User: The target is an SCP2 domain-containing protein from Alphaproteobacteria.

Target sequence: MRYLPRVPITGQSVAQTPGKASGSGATDRRNKMSDVIDGAVAALQNKLSGGFDGTAKFVIPGEGALMIDGAGVRAGDEEADVTLTADAETFKAILDGELNPTAAFMGGKLSVDGNMGLAMQLGSALA

Starting nanobody, numbered sequentially: QVQLQESGGGLVQAGGSLRLSCAASGRTFGIIAMGWFRQAPGTEREFVAAIRWIGGSTYYADSVKGRFTISIDKAKNTVYLQMNSLKPEDTAVYYCAAVRADYGKLNYRYWGQGTQVTVSS

Structure prediction before any mutation:
């Protein structure tokens, strides 16, 4: 099974190519997504103990994606009200409290597409 | 279209202070945060400080915490960076940054042209 290469993040609204989950139906295989996504899900579940009103997606190019909604955090690559994109190093730094999400966004290390109000709410919960 | 104009850079001795200013003009409605980045020759541009426009929350790089203070004057659409206890390692071009949200789900990032800060030992 082959994961499609993800488009590199350039600070633009590049969540994915416009295609759906290309190459093998609508789903990526979770056991071929890196432990990075599984670790990020666990860390986000721990940080986001309250509810989240809306749907957010984090995309980590080359690793996969995860979803955040009122039911919690899970691996997945679905439609969302806001999509946040950053590489694994940036995402880890944010979760460890070493890089503020607002700073990451301003500097282009974190891309935000969609509802900025939800992104700001999420960024506050992670800080 | 947001234009950012930095000022306040210059040459200062180690241990000295400078205050940078950055005035935003043009389509400034919807600015949600402003801040400062810096770049020394041969290095990557690095985050220095940021402030949210609403609520005024501030964020600092570890290397400047306790020495630098970011603040805003909303009436002038201006962000300031007070830099105290300057070190030669603070020598860099300092860039003002702003981010603006659009109701149509587009988010914009703007950079100033930069102002040189040189800290002599």
């Amino acid at each position: 099974m082959r994961y499609l290469p993800r488009v590199p993040i350039t600070g633009q609204s590049v969540a994915q190519t416009p295609g759906k989950a290309s190459g093998s139906g609508a789903t990526d295989r979770r056991n071929k997504m890196s432990d990075v996504i599984d670790g990020a899900v666990a860390a986000l579940q721990n940080k986001l103990s309250g509810g989240f009103d809306g749907t957010a997606k984090f995309v980590i190019p080359g690793e996969g994606a995860l979803m955040i909604d009122g039911a919690g955090v899970r691996a997945g690559d679905e439609e969302a009200d806001v999509t946040l994109t950053a590489d694994a190093e940036t995402f880890k730094a944010i979760l460890d409290g070493e890089l503020n999400p607002t700073a990451a966004f301003m500097g282009g290390k974190l891309s935000v597409d969609g509802n900025m109000g939800l992104a700001m709410q999420l960024g506050s919960a992670l800080a | 279209q947001v234009q950012l104009q930095e000022s306040g850079g210059g040459l200062v001795q180690a241990g000295g202070s400078l205050r940078l200013s950055c005035a935003a003009s043009g389509r400034t409605f919807g600015i949600i945060a402003m801040g400062w980045f810096r770049q020394a020759p041969g290095t990557e541009r690095e985050f220095v400080a940021a402030i949210r426009w609403i609520g005024g929350s501030t964020y600092y790089a570890d290397s400047v915490k306790g020495r630098f203070t970011i603040s805003i004057d909303k009436a002038k659409n201006t962000v300031y960076l007070q830099m105290n206890s300057l070190k030669p390692e603070d020598t860099a071009v300092y860039y003002c940054a702003a981010v603006r949200a659009d109701y149509g789900k587009l988010n914009y990032r703007y950079w100033g042209q930069g102002t040189q800060v040189t800290v002599s030992s």

Model: Every structure and outcome here is computed, and none rests on a binding measurement.

User: Is a first trial of binder substitutions Arg52Ala and Val99Pro likely to harm binding?

Model: Yes, the predicted harm is large. In the starting design, our reference, CDR2 Arg52 touches target Met120 and hydrogen-bonds to Ser124, while CDR3 Val99 meets target Phe105 and Met106. The variant has no reliable pose. Alanine lacks arginine's reach and proline restricts the backbone, so either could be responsible.

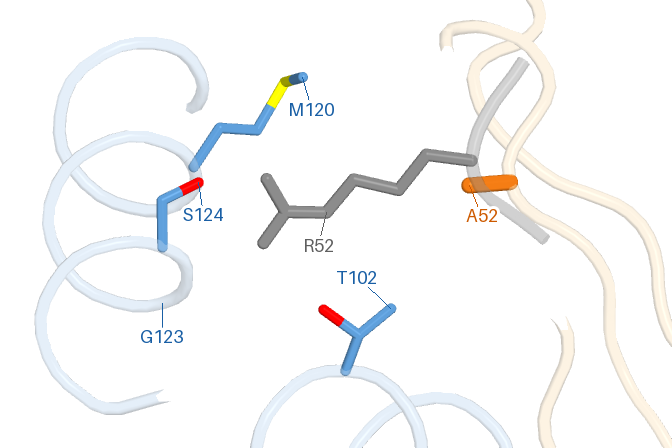
Arg52Ala near target Met120 and Ser124, with the old side chain gray, the new one orange and target residues blue. Dashes in these pictures mark polar contacts in a single prediction; the text goes by what most predictions agree on, which may be fewer bonds.

User: Do Tyr59Ser and Val99Trp make a better binder?

Model: No, a much poorer one is predicted. CDR2 Tyr59 rests against target Asn100 and Thr102, and serine offers far less surface. Tryptophan may crowd target Phe105 and Met106, but without a dependable pose this is conjecture.

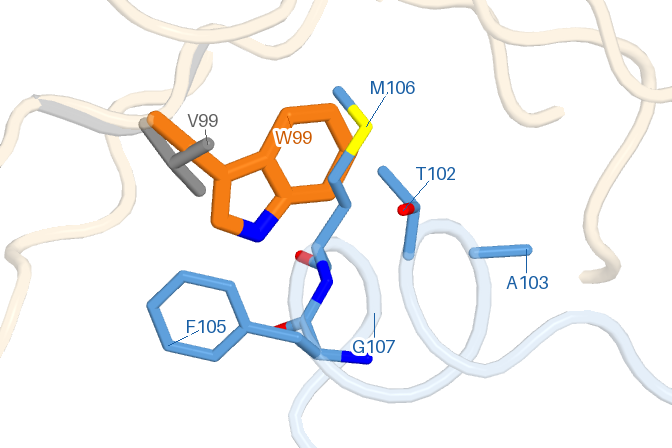
Val99Trp overlaid on the earlier pose, near target Phe105 and Met106.

User: What happens with Ile32Leu and Tyr59Val?

Model: Predicted binding falls sharply, and no credible pose emerges. CDR1 Ile32, which contacts target Met116, changes shape while binder position 59 loses its ring. Their effects cannot be separated.

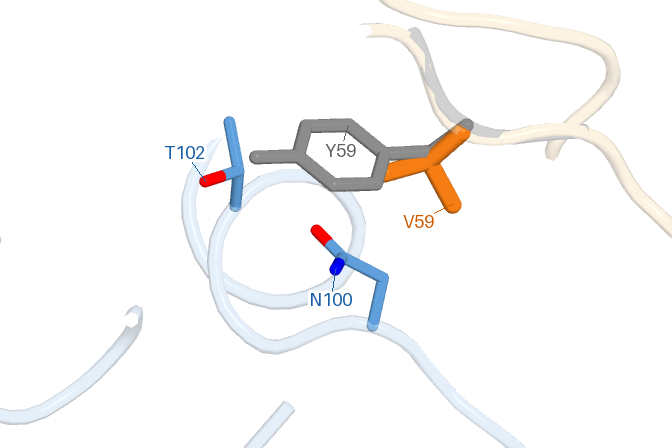
Tyr59Val overlaid on the earlier pose, near target Asn100 and Thr102.

User: Do Ala33Ile and Arg52Glu qualify as an improvement?

Model: They do: predicted binding rises, making this the reference. CDR1 Ala33 only grazes the target, whereas isoleucine sits against its Met106, and binder Ile32 gains target Phe105. Glu52 keeps target Met120 but loses the Ser124 bond. Binder Tyr59 also leaves target Asn100, and framework Trp111 leaves target Gly107. Better hydrophobic filling may outweigh these losses.

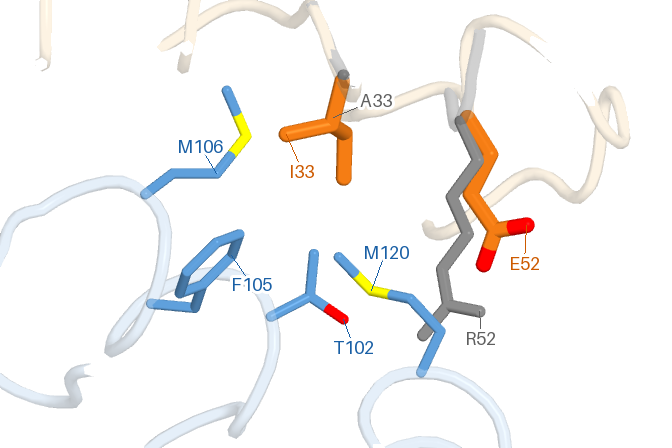
Arg52Glu and Ala33Ile near target Met106 and Met120, with the old binder overlaid on the new pose.

User: Do Ile32Val, Tyr59Phe and Val99Leu raise, lower or preserve binding?

Model: They are predicted to lower it. Phe59 and Leu99 keep their predecessors' partners, but the shorter Val32 loses target Phe105 and Met116. That loss is a plausible cause, though not an isolated one.

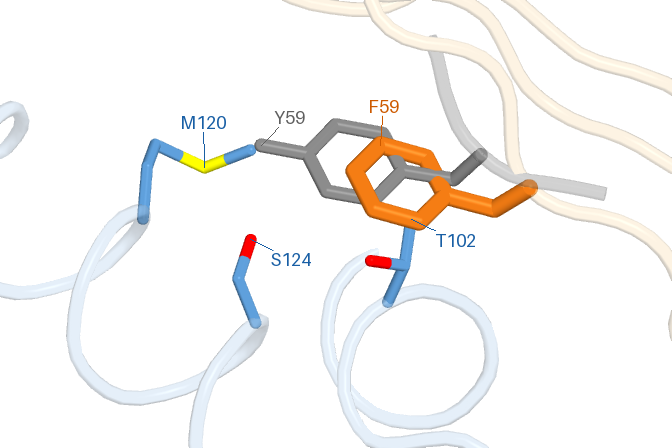
Tyr59Phe near target Thr102.

User: Would Lys105Gly and Leu106Lys strengthen the grip?

Model: Yes, in the model, and this becomes the reference. Neither original CDR3 residue holds the target steadily. Gly105 now brushes target Val112 and Asp113, while Lys106 finds no lasting partner. Glycine may let the loop settle closer, but the contacts explain little.

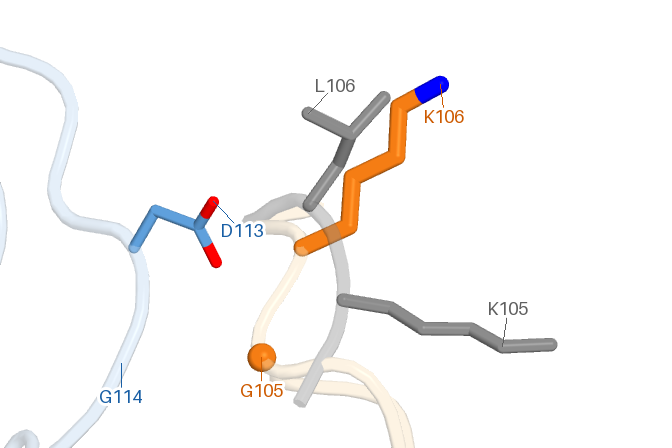
Lys105Gly and Leu106Lys near target Asp113 and Gly114, with the old binder overlaid on the new pose.

User: Are Ile33Val and Lys106Gly likely to be harmful?

Model: Yes, likely harmful. Val33 still touches target Phe105 and Met106, binder position 106 remains unengaged, and CDR3 Asn107 even gains packing against target Val112. The contacts do not account for the decline.

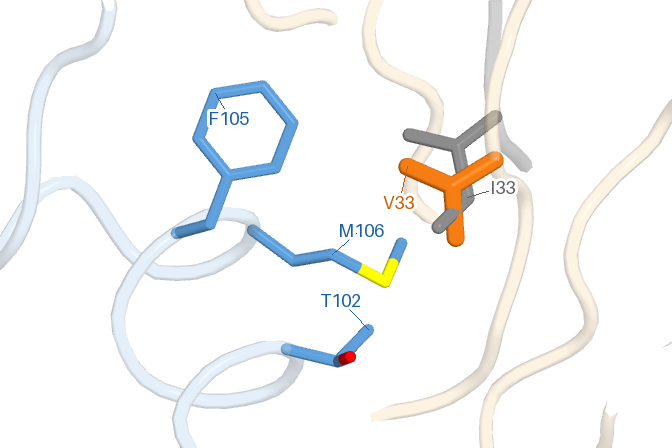
Ile33Val near target Phe105 and Met106.

User: Do Gly35Tyr, Glu52Asp and Gly105Pro beat the reference?

Model: No, they are predicted to be far poorer. CDR1 Gly35 only skims target Met106, whereas tyrosine presses on Thr102, Met106 and Met120. Asp52 loses target Met120, and Pro105 only brushes target Asp113 and Gly114. The pose shifts, breaking contacts of binder Ile32, Ile33 and framework Phe47 while forming others. The tyrosine may act as a wedge.

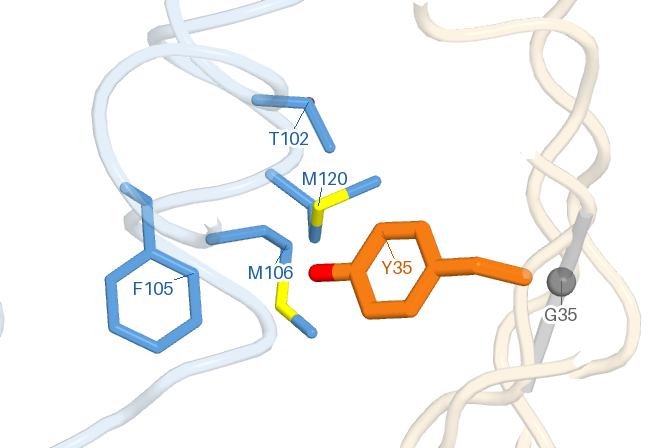
Gly35Tyr near target Thr102, Met106 and Met120, with the old binder overlaid on the new pose.

User: Suppose I introduce Ile33Met and Glu52Ile. What happens?

Model: Predicted binding stays about level, so the reference stands. Met33 adds target Thr102 and Met120 to its partners, Ile52 keeps target Met120, and binder Ala50 gains target Met106. More contact need not mean a better fit.

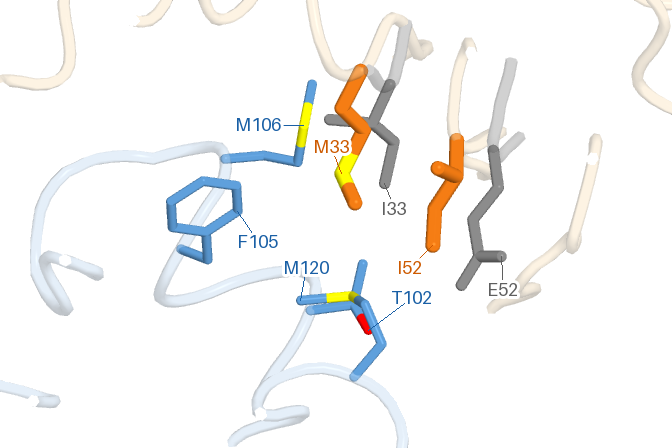
Ile33Met and Glu52Ile near target Thr102, Phe105, Met106 and Met120.

User: Do Ser57Lys, Tyr59His and Tyr108Thr count as an improvement?

Model: They do, by prediction, and become the reference. Unlike the unengaged serine, CDR2 Lys57 hydrogen-bonds to target Ser124. His59 keeps a ring against target Thr102 and adds a hydrogen bond. CDR3 position 108 stays out of contact, but binder Gly105 now bonds backbone to backbone with target Gly114, and binder Lys106 forms a salt bridge with target Asp113. These polar links probably help together.

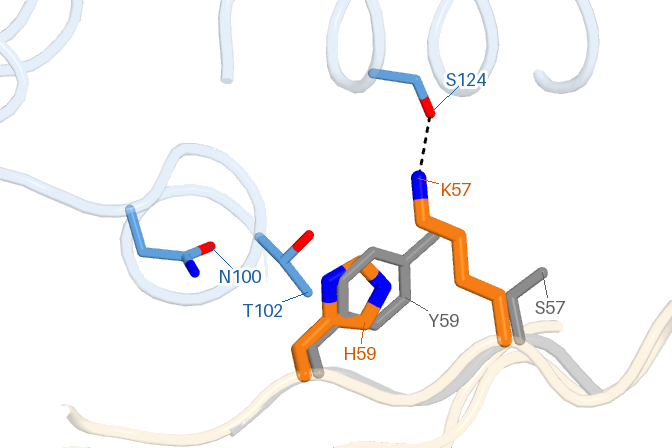
Tyr59His and Ser57Lys near target Thr102 and Ser124.

User: Do Ile32Gly and Ile33Asp raise, lower or preserve binding?

Model: They lower predicted binding greatly, leaving no trustworthy pose. The two isoleucines cover target Phe105, Met106 and Met116. Glycine removes a side chain and aspartate brings charge to this oily patch, both likely costly.

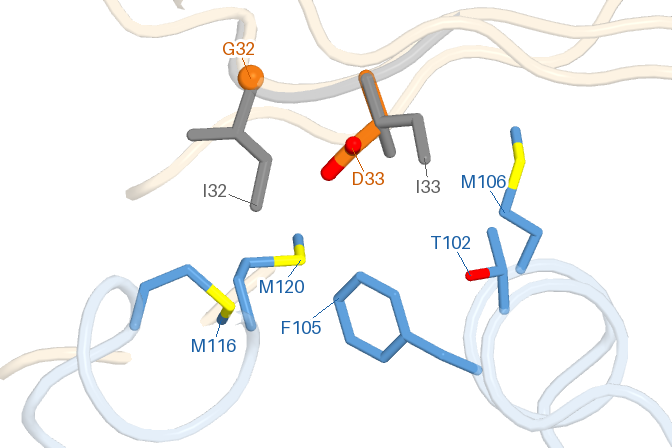
Ile33Asp and Ile32Gly overlaid on the earlier pose, near target Phe105, Met106 and Met116.

User: Would Gly104Thr and Arg109Tyr tighten the grip?

Model: No, the modelled grip is much weaker. In CDR3, Thr104 loses glycine's faint contact with target Asp113. Arg109 hydrogen-bonds to the backbone of target Phe105 and Met106; tyrosine lies against both and Gly108 but keeps only the Phe105 bond. The loop's bond to target Gly114 and bridge to Asp113 also vanish, suggesting it is disturbed.

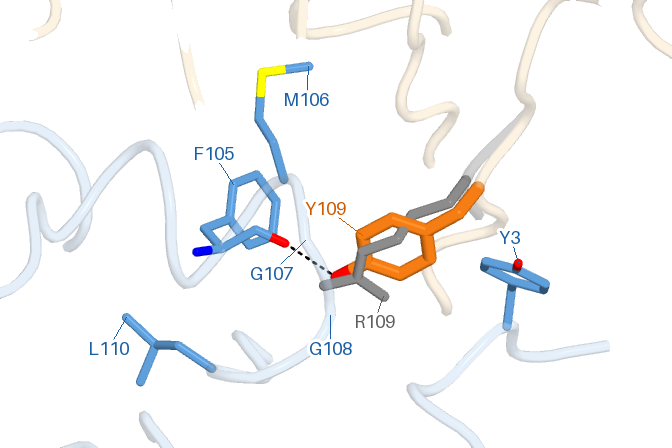
Arg109Tyr near target Phe105, Met106 and Gly108.

User: Are Glu52Gln and Arg109Pro likely to hurt?

Model: Yes, likely a great deal. Gln52 touches target Met120 more firmly than glutamate does, but Pro109 loses steady contact with the target. Proline cannot donate arginine's hydrogen bonds, making it the likelier cause.

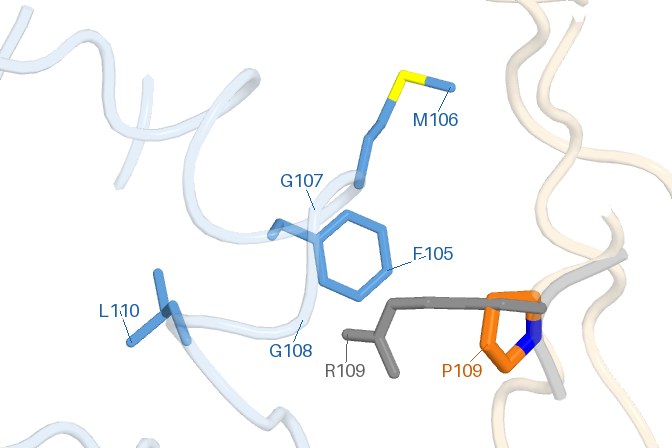
Arg109Pro near target Phe105 and Met106.

User: Is the version with Ile32Leu and Asn107Tyr a better binder?

Model: No, it is predicted to be on par, and the reference stays. Leu32 keeps target Met116 but loses Phe105. Tyr107 retains asparagine's contacts with those two, adds packing against target Val112, and trades the bond to its backbone for backbone bonds to Gly114 and Met116. Gains and losses may cancel.

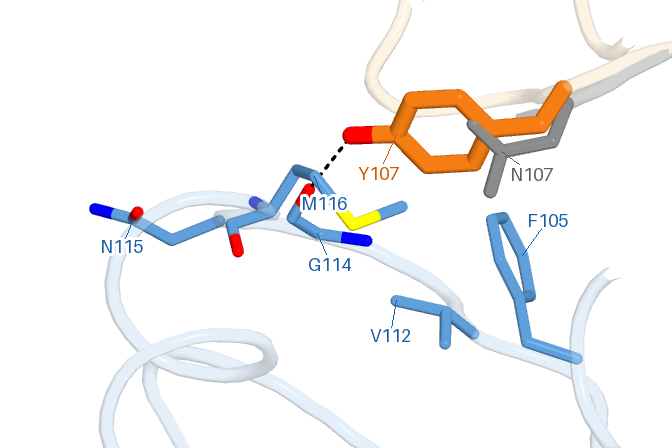
Asn107Tyr near target Phe105, Val112, Gly114 and Met116.

User: What happens with Gly35Glu, Val99Pro and Gly105Asp?

Model: Predicted binding drops steeply, with no reliable pose. Glu35 may bury a charge near target Met106, and Pro99 may distort CDR3 beside it. Asp105 replaces the glycine bonded to target Gly114 and could repel target Asp113. Any of these might be responsible.

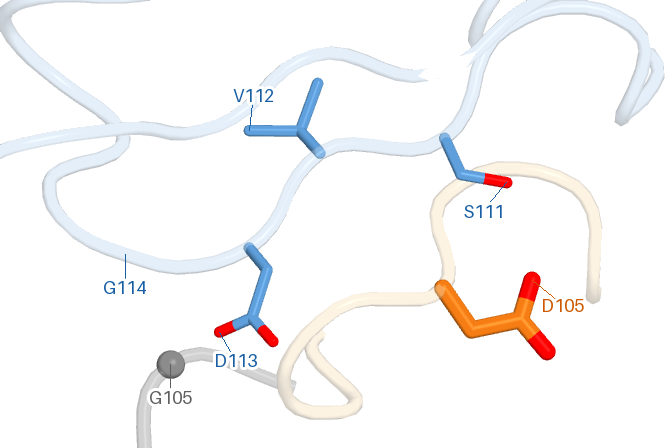
Gly105Asp overlaid on the earlier pose, near target Asp113 and Gly114.

User: Does Val99Ile qualify as an improvement?

Model: It does: predicted binding goes up, and it is carried forward. Ile99 meets target Phe105 and Met106 just as valine does, although binder Ile32 loses target Phe105. Isoleucine keeps valine's branching next to the backbone and adds one carbon, probably filling the space more snugly.

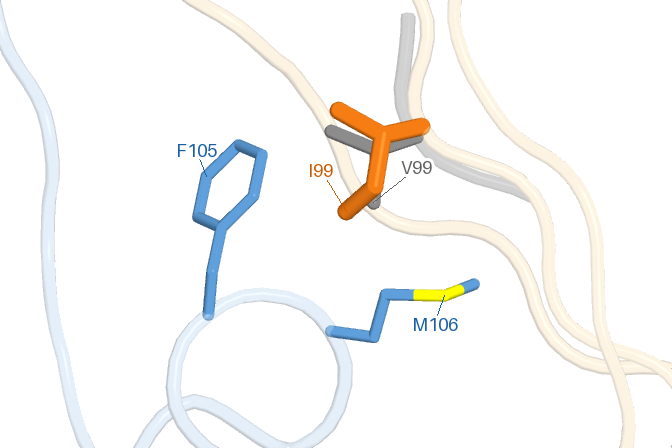
Val99Ile near target Phe105 and Met106.

User: Which design is best overall?

Model: This latest one, predicted to bind far better than the start, with a confidently modelled interface. It carries Ala33Ile, Arg52Glu, Ser57Lys, Tyr59His, Val99Ile, Lys105Gly, Leu106Lys and Tyr108Thr.

Final sequence: QVQLQESGGGLVQAGGSLRLSCAASGRTFGIIIMGWFRQAPGTEREFVAAIEWIGGKTHYADSVKGRFTISIDKAKNTVYLQMNSLKPEDTAVYYCAAIRADYGGKNTRYWGQGTQVTVSS

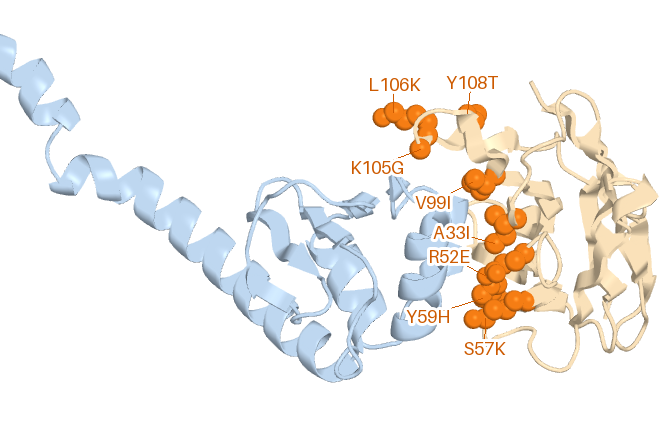
The final complex, with the target pale blue, the binder pale orange and side chains that differ from the start as orange spheres.

User: What does this target want from a binder?

Model: The predictions favor medium-sized hydrophobic side chains over the target's helical Phe105, Met106 and Met116, supplied by binder Ile32, Ile33 and Ile99. Framework Phe37 and Phe47 extend that cover to target Gly107 and Ala103.

Around this core, they favor polar partners: binder Lys57 for target Ser124, His59 for Thr102, and Lys106 for Asp113. Binder Gly105, Asn107 and Arg109 hydrogen-bond to the target's backbone, though tyrosine appears tolerable at 107.

They disfavor shrinking binder 32 or 33, acid at 33, enlarging Gly35, losing the ring at 59, proline or tryptophan at 99, and replacing Gly105 or Arg109. These warnings come from combined substitutions, so each is tentative; only Val99Ile is assessed alone.